Student: The target is bacterial 4a-hydroxytetrahydrobiopterin dehydratase: MSEWKERARPARLERRYEFPDYETLREFLDRVAELSEQEGLYPDMGFGRTYLNVTIHADEDAAQLGERQRRFAERMDALLPAAARPM

The starting nanobody, numbered sequentially along its chain, is: EVQLVESGGGLVQPGGSLRLSCAASGFPINSRAYIGWVRRAPGKGEELVAYIFPRLRLTWYADSVKGRFTISADISKNTAYLQMNSLRVEDTAVYYCARLSEIGTTPDPVDYWGQGTLVTVSS

A model of the two together, with the target as the first chain:
Amino acid sequence: MSEWKERARPARLERRYEFPDYETLREFLDRVAELSEQEGLYPDMGFGRTYLNVTIHADEDAAQLGERQRRFAERMDALLPAAARPM
Amino acid sequence: EVQLVESGGGLVQPGGSLRLSCAASGFPINSRAYIGWVRRAPGKGEELVAYIFPRLRLTWYADSVKGRFTISADISKNTAYLQMNSLRVEDTAVYYCARLSEIGTTPDPVDYWGQGTLVTVSS
Repeated sequence: MSEWKERARPARLERRYEFPDYETLREFLDRVAELSEQEGLYPDMGFGRTYLNVTIHADEDAAQLGERQRRFAERMDALLPAAARPM
Repeated sequence: EVQLVESGGGLVQPGGSLRLSCAASGFPINSRAYIGWVRRAPGKGEELVAYIFPRLRLTWYADSVKGRFTISADISKNTAYLQMNSLRVEDTAVYYCARLSEIGTTPDPVDYWGQGTLVTVSS
């Protein structure tokens, strides 16, 4: 949670991920795809070879972030490789 | 068995719009692969224009088209689209639908090509 930044106008969570190499980034994206399919939530993303910038928006009609977005951020962080983030 | 069939090319004046379609068969576009558009203009090499990873709704655009072109996908029709707005003469090219096996690289990671559709932007 400490790495996510909460913003307003519009309400959103933002985080940057950094990876040791492209293969690790690619594996992470595959796992995020599974999570998105499970949750029905699709963040906006920008990426390079070894970084990923993520934005999770509030629900379309909501003025504020809900538990759904916050849980998604937590679950996404939990997909990081063990070497980068101990569980 | 994998096929990508483009349509929607044509002649248009500068400032105009066109929508290209890429009907895919032999694989679901909601897969691990990326679907994109590569264009080739006379006397120029290949330029990766845009691609989409439908599973994440992840999109990428070349700086030359950002803000003017929009890529999208309709999973139920197994089809990708390129909406091209504010067209310029320099957008004149043959546009190929392409399946990419990797992201963040040149068009060289293309594993399947369509036949191409011509877009001509001229007065």

Tutor: All structures and outcomes here come from computation, not from experiment.

Student: The first design combines the nanobody replacements P28S in CDR1 and F53D in CDR2. P28 has no stable target contact, and F53 only grazes target A33. Is this predicted to improve on the start?

Tutor: Yes, it is a predicted improvement and becomes the working design. Neither new residue holds a contact, but binder R55 switches its salt bridge from target E37 to D30, while binder R32 and W60 settle against target R26 and F47, respectively. The benefit may be indirect, and neither replacement can be credited alone.

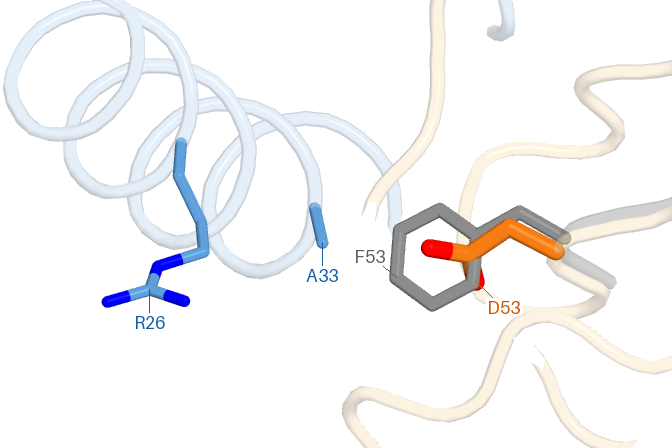
F53D is shown with target R26 and A33, with the old side chain gray, the new one orange and target residues blue. Only one of the repeated predictions is pictured each time, with dashes for its possible hydrogen bonds; the text follows the consensus of the predictions, so the two can differ.

Student: Binder P54 also lacks a steady contact. How does P54A affect predicted binding?

Tutor: Favourably, so it joins the working design. A54 makes no lasting contact either, though binder T105 now meets target R49 and binder I103 stops packing against target Y22. Removing proline may let CDR2 relax, but the contacts give no clear explanation.

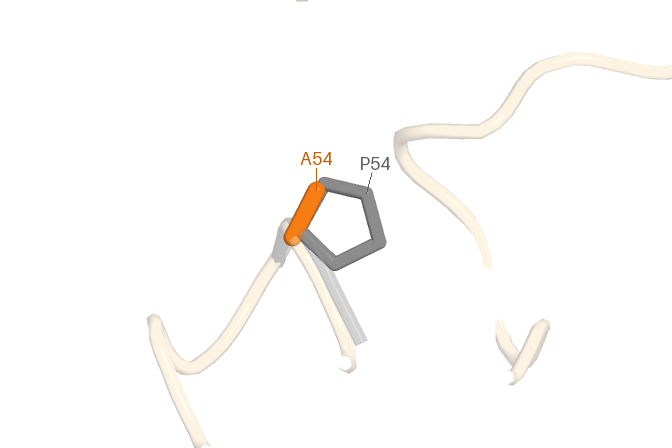
P54A is shown, with no target residue near enough to draw.

Student: In CDR3, I103 makes a backbone hydrogen bond to target Y22 and rests against F47. Does I103P raise predicted affinity?

Tutor: No, predicted affinity falls sharply, and no reliable binding arrangement emerges. Proline restricts the backbone and has no amide hydrogen, so it may disrupt the geometry of the bond to Y22.

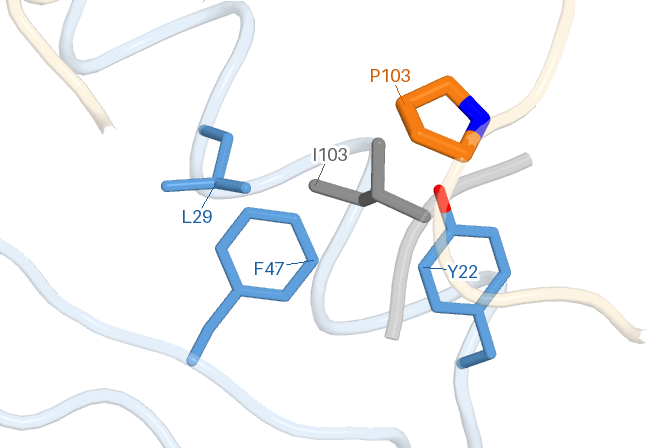
I103P is shown with target Y22, L29 and F47.

Student: R57 in CDR2 lies against Y42 in a target loop. Is R57V expected to improve on the working design?

Tutor: No, it is a large predicted step backward. Valine only brushes Y42, the nanobody shifts, and binder T105 loses target R49. The short, branched side chain probably cannot match arginine's reach along the aromatic ring.

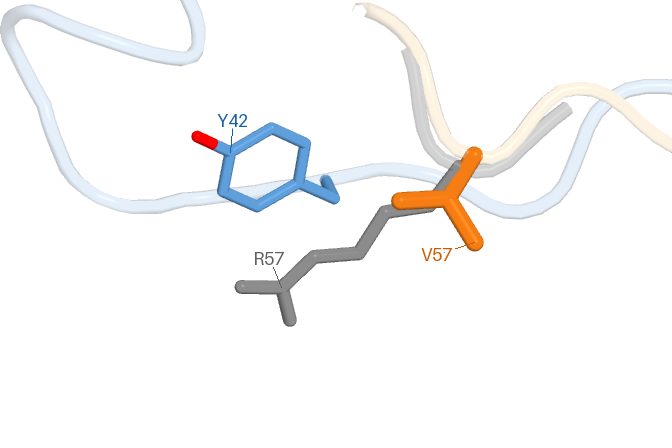
R57V is shown with target Y42.

Student: G104 in CDR3 skims target F47, G48 and R49. How would you characterise the effect of G104A?

Tutor: Modelled binding improves, and the working design takes it on. A104 itself has no steady contact, but binder I103 regains its packing against target Y22 and takes over from binder T105 against target R49. Alanine is less flexible than glycine and may steady the loop in a shape that seats its neighbour better.

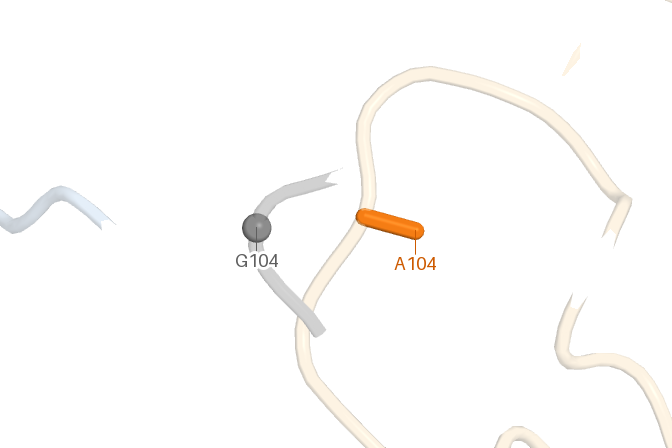
G104A is shown with the old binder laid onto the new pose and no target residue near enough to draw.

Student: The binder's own A33, in CDR1, has no regular partner on the target. Is A33I a predicted gain in affinity?

Tutor: No, computed affinity drops greatly. I33 finds no partner either, and binder L56 loses its packing against target M45. The extra bulk might displace the neighbouring loop, though the contacts hardly account for so large a loss.

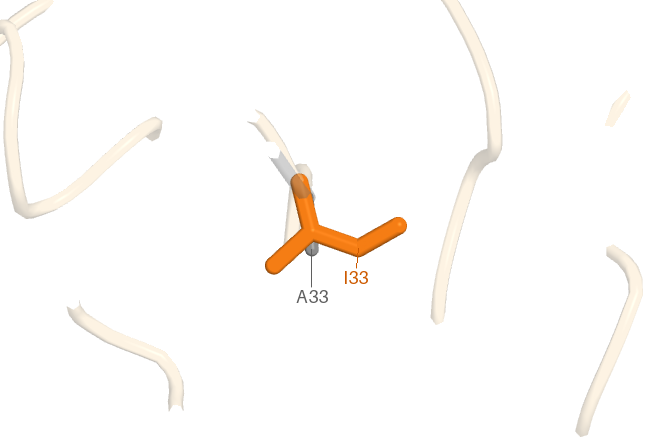
A33I is shown with the old binder laid onto the new pose and no target residue within drawing range.

Student: Binder R32 forms a salt bridge with target D30 and lies against the like-charged R26, to which binder S101 makes a backbone hydrogen bond. Is R32N with S101D predicted to be an improvement?

Tutor: No, it is predicted to be far worse, with no dependable pose. Asparagine cannot keep the salt bridge, and aspartate adds negative charge near a target helix that carries E27 and D30. Either replacement could be responsible.

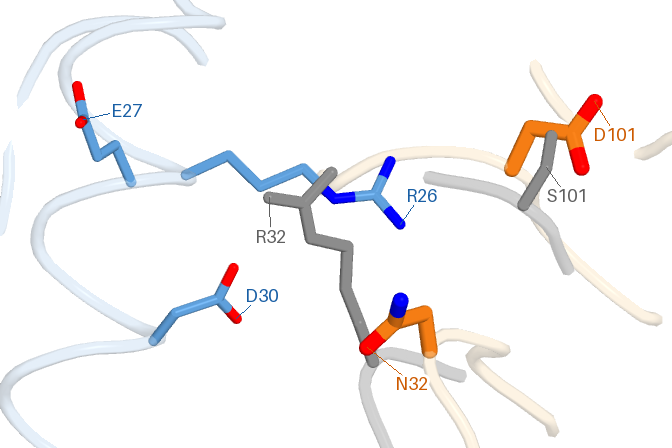
R32N and S101D are shown with target R26, E27 and D30.

Student: L56 in CDR2 nestles among target L29, V32 and A33 on a helix and M45 on a strand. What does L56Y do to binding?

Tutor: Predicted binding suffers badly, and the nanobody cannot be placed with confidence. Leucine seems to fit this hydrophobic hollow closely, leaving little room for a larger ring with a polar hydroxyl.

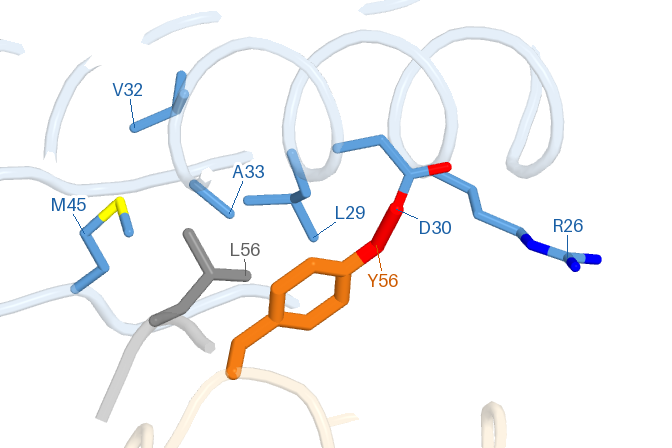
L56Y is shown with target residues including L29, V32, A33 and M45.

Student: Binder R57 contacts target Y42, while binder I103 now packs against target Y22, F47 and R49. Does R57Y with I103E increase expected affinity?

Tutor: No, expected affinity is much lower, and no convincing complex forms. Glutamate could in principle pair with R49, but burying its charge beside aromatic rings is probably costly. Losing the arginine at binder position 57 may also contribute.

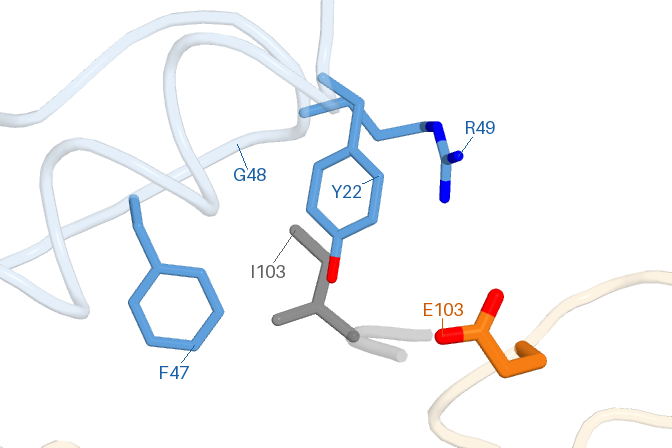
I103E is shown with target Y22, F47, G48 and R49, with the variant laid onto the earlier design's pose.

Student: E102 in CDR3 leans on target Y22 and forms a salt bridge with R49. Would E102Y be better than the working design?

Tutor: No, the prediction is a major setback, with the pose left uncertain. Tyrosine removes the negative charge that pairs with R49 and adds bulk, and both changes plausibly hurt.

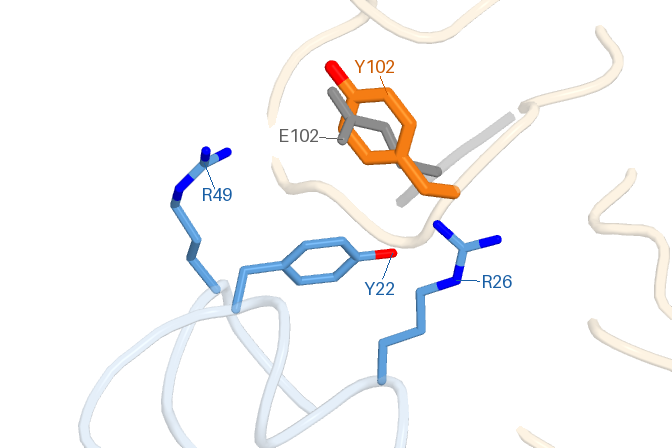
E102Y is shown with target Y22, R26 and R49.

Student: In CDR2, R57 rests on target Y42, and T59 scarcely reaches target F47. What is the effect of R57T with T59F?

Tutor: It is strongly unfavourable for computed binding. The nanobody shifts, with T57 against target D44 and F59 against target M45 and G46. Both form backbone hydrogen bonds with M45, and F59 adds one with F47. However, binder R32 leaves target R26, and binder R55 trades target D30 for E37. Pairing with the strand may pull the binder from a better position on the helix.

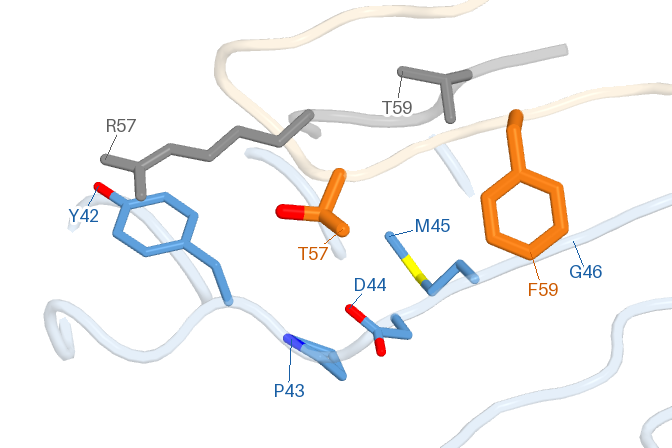
T59F and R57T are shown with target Y42, P43, D44, M45 and G46.

Student: R55 in CDR2 pairs with target D30 and touches A33 on the same helix. Is R55L modelled as an affinity gain?

Tutor: No, modelled affinity falls steeply, and no trustworthy pose remains. Leucine might still cover target A33, but it cannot form a salt bridge, which suggests that the charge matters here.

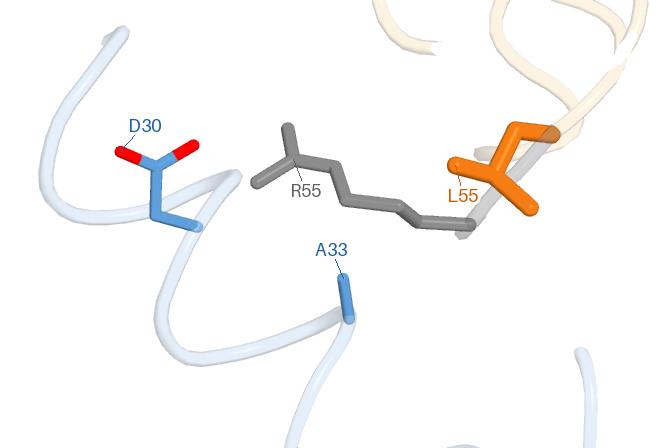
R55L is shown with target D30 and A33.

Student: Binder I103 has its backbone bond to target Y22 and packs against Y22, F47 and R49. Is I103W a predicted improvement?

Tutor: No, it is a long step backward in the predictions. W103 keeps those contacts and adds target G48, while binder Y34 gains hydrogen bonds to target Y22 and R26 and packing against F47. But binder E102 loses both target Y22 and its salt bridge with R49. The large ring apparently gains contacts at the expense of a more valuable neighbour.

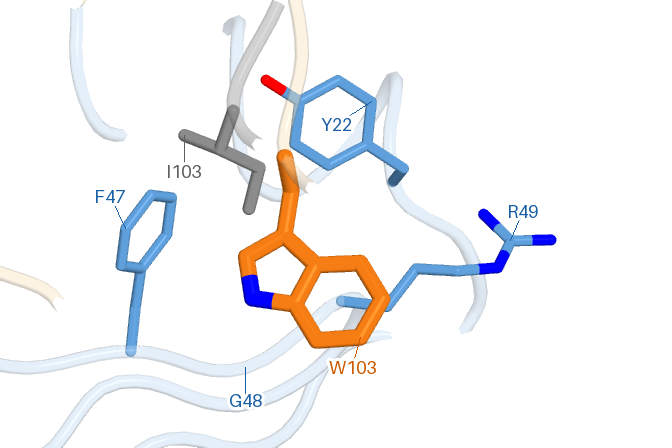
I103W is shown with target Y22, F47, G48 and R49.

Student: Neither D53 nor A104 in the binder touches the target consistently. How does D53N with A104G affect binding?

Tutor: Predicted binding is much weaker. N53 has no steady contact, and G104 again skims target F47, G48 and R49. Binder I103 loses target R49, and binder R55 swings from target D30 to E37. Restoring glycine probably undoes alanine's earlier benefit, while the share due to D53N is unresolved.

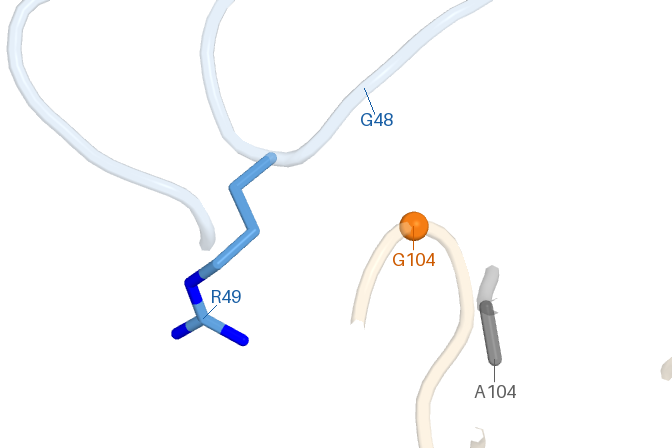
A104G is shown with target G48 and R49, with the old binder laid onto the new pose.

Student: Binder E102 engages target Y22 and R49 in the working design. Does E102N bring a gain in computed affinity?

Tutor: No, it brings a large computed loss. N102 keeps neither contact and only grazes target R26. Binder L58 gains target L29, and binder T59 makes a backbone bond with target M45. Meanwhile, binder R32 stops packing against R26, and binder R55 leaves target D30 and A33 for E37. Since both asparagine and tyrosine fare poorly here, the missing charge is a likely cause.

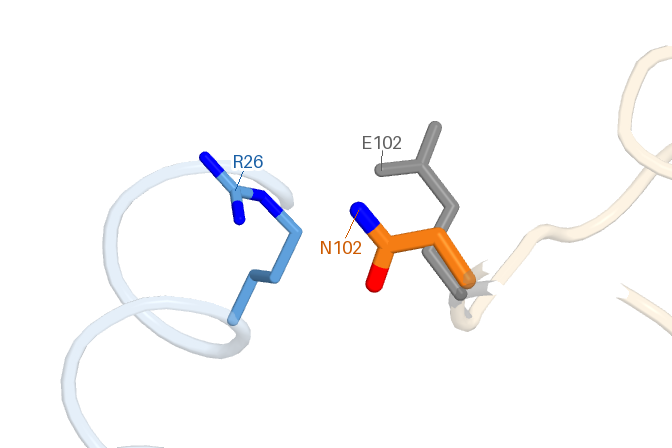
E102N is shown with target R26, with the old binder laid onto the new pose.

Student: Binder R32 and E102 form salt bridges with target D30 and R49, respectively. Is R32K with E102P expected to beat the working design?

Tutor: No, it is expected to do far worse, and its placement is unreliable. Lysine keeps the positive charge but lacks arginine's flat end group, while proline removes the acid and constrains CDR3. Their effects cannot be separated.

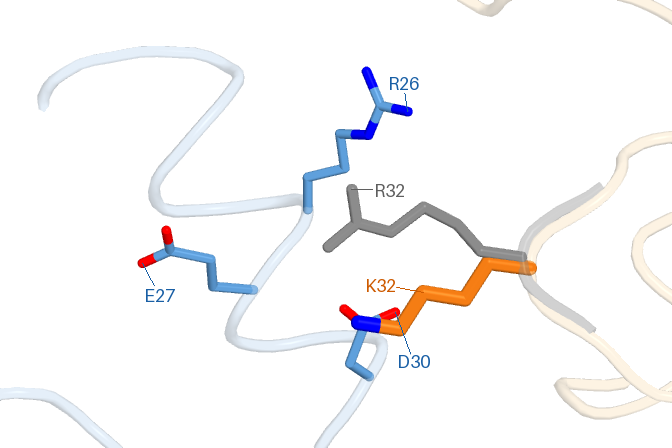
R32K is shown with target R26, E27 and D30, with the variant laid onto the earlier design's pose.

Student: Binder R57 still lies against target Y42. What is the effect of R57V now that the working design includes G104A?

Tutor: Modelled binding again suffers severely, this time without a credible pose. The change in CDR3 apparently cannot make up for a shortened side chain facing Y42.

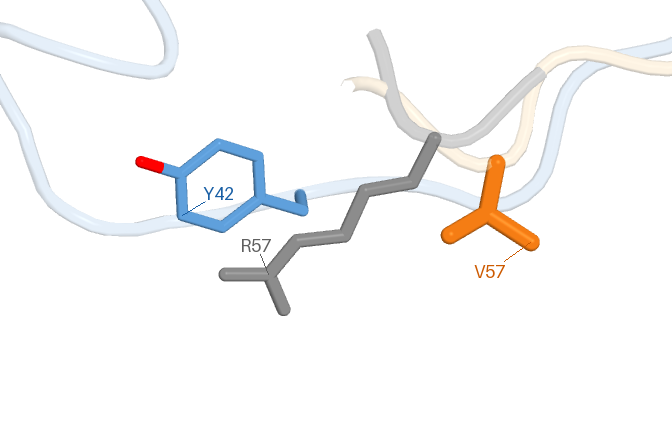
R57V is shown beside target Y42.

Student: Which design is best overall?

Tutor: The working design carrying P28S, F53D, P54A and G104A has a confidently modelled interface and is predicted to bind far better than the start. Its sequence is: EVQLVESGGGLVQPGGSLRLSCAASGFSINSRAYIGWVRRAPGKGEELVAYIDARLRLTWYADSVKGRFTISADISKNTAYLQMNSLRVEDTAVYYCARLSEIATTPDPVDYWGQGTLVTVSS

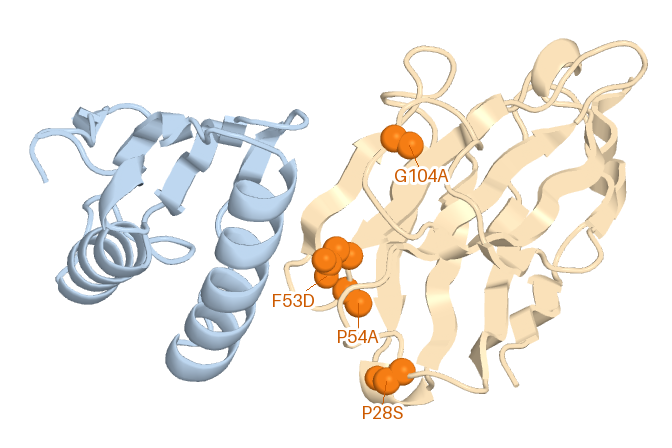
The whole final complex is shown with the target pale blue, the binder pale orange and the side chains that differ from the start as orange spheres.

Student: What does this target want from a binder?

Tutor: The predictions favour a snug hydrophobic centre bordered by salt bridges. Binder L56 fits among target L29, V32, A33 and M45, while binder Y51, L58, W60 and I103 gather around target F47. Binder position 103 does best with a medium-sized hydrophobic residue that preserves the backbone bond to target Y22. Around that centre, they favour binder arginines at 32 and 55 facing target D30, another at 57 reaching target Y42, and glutamate at 102 facing target R49.

The predicted gains come from residues without steady contacts of their own, notably alanines at binder positions 54 and 104. The predictions argue against extra bulk at binder positions 33, 56 and 103, proline at 103, shortening residue 57, and giving up the salt bridges to target D30 and R49, even when new contacts appear in exchange.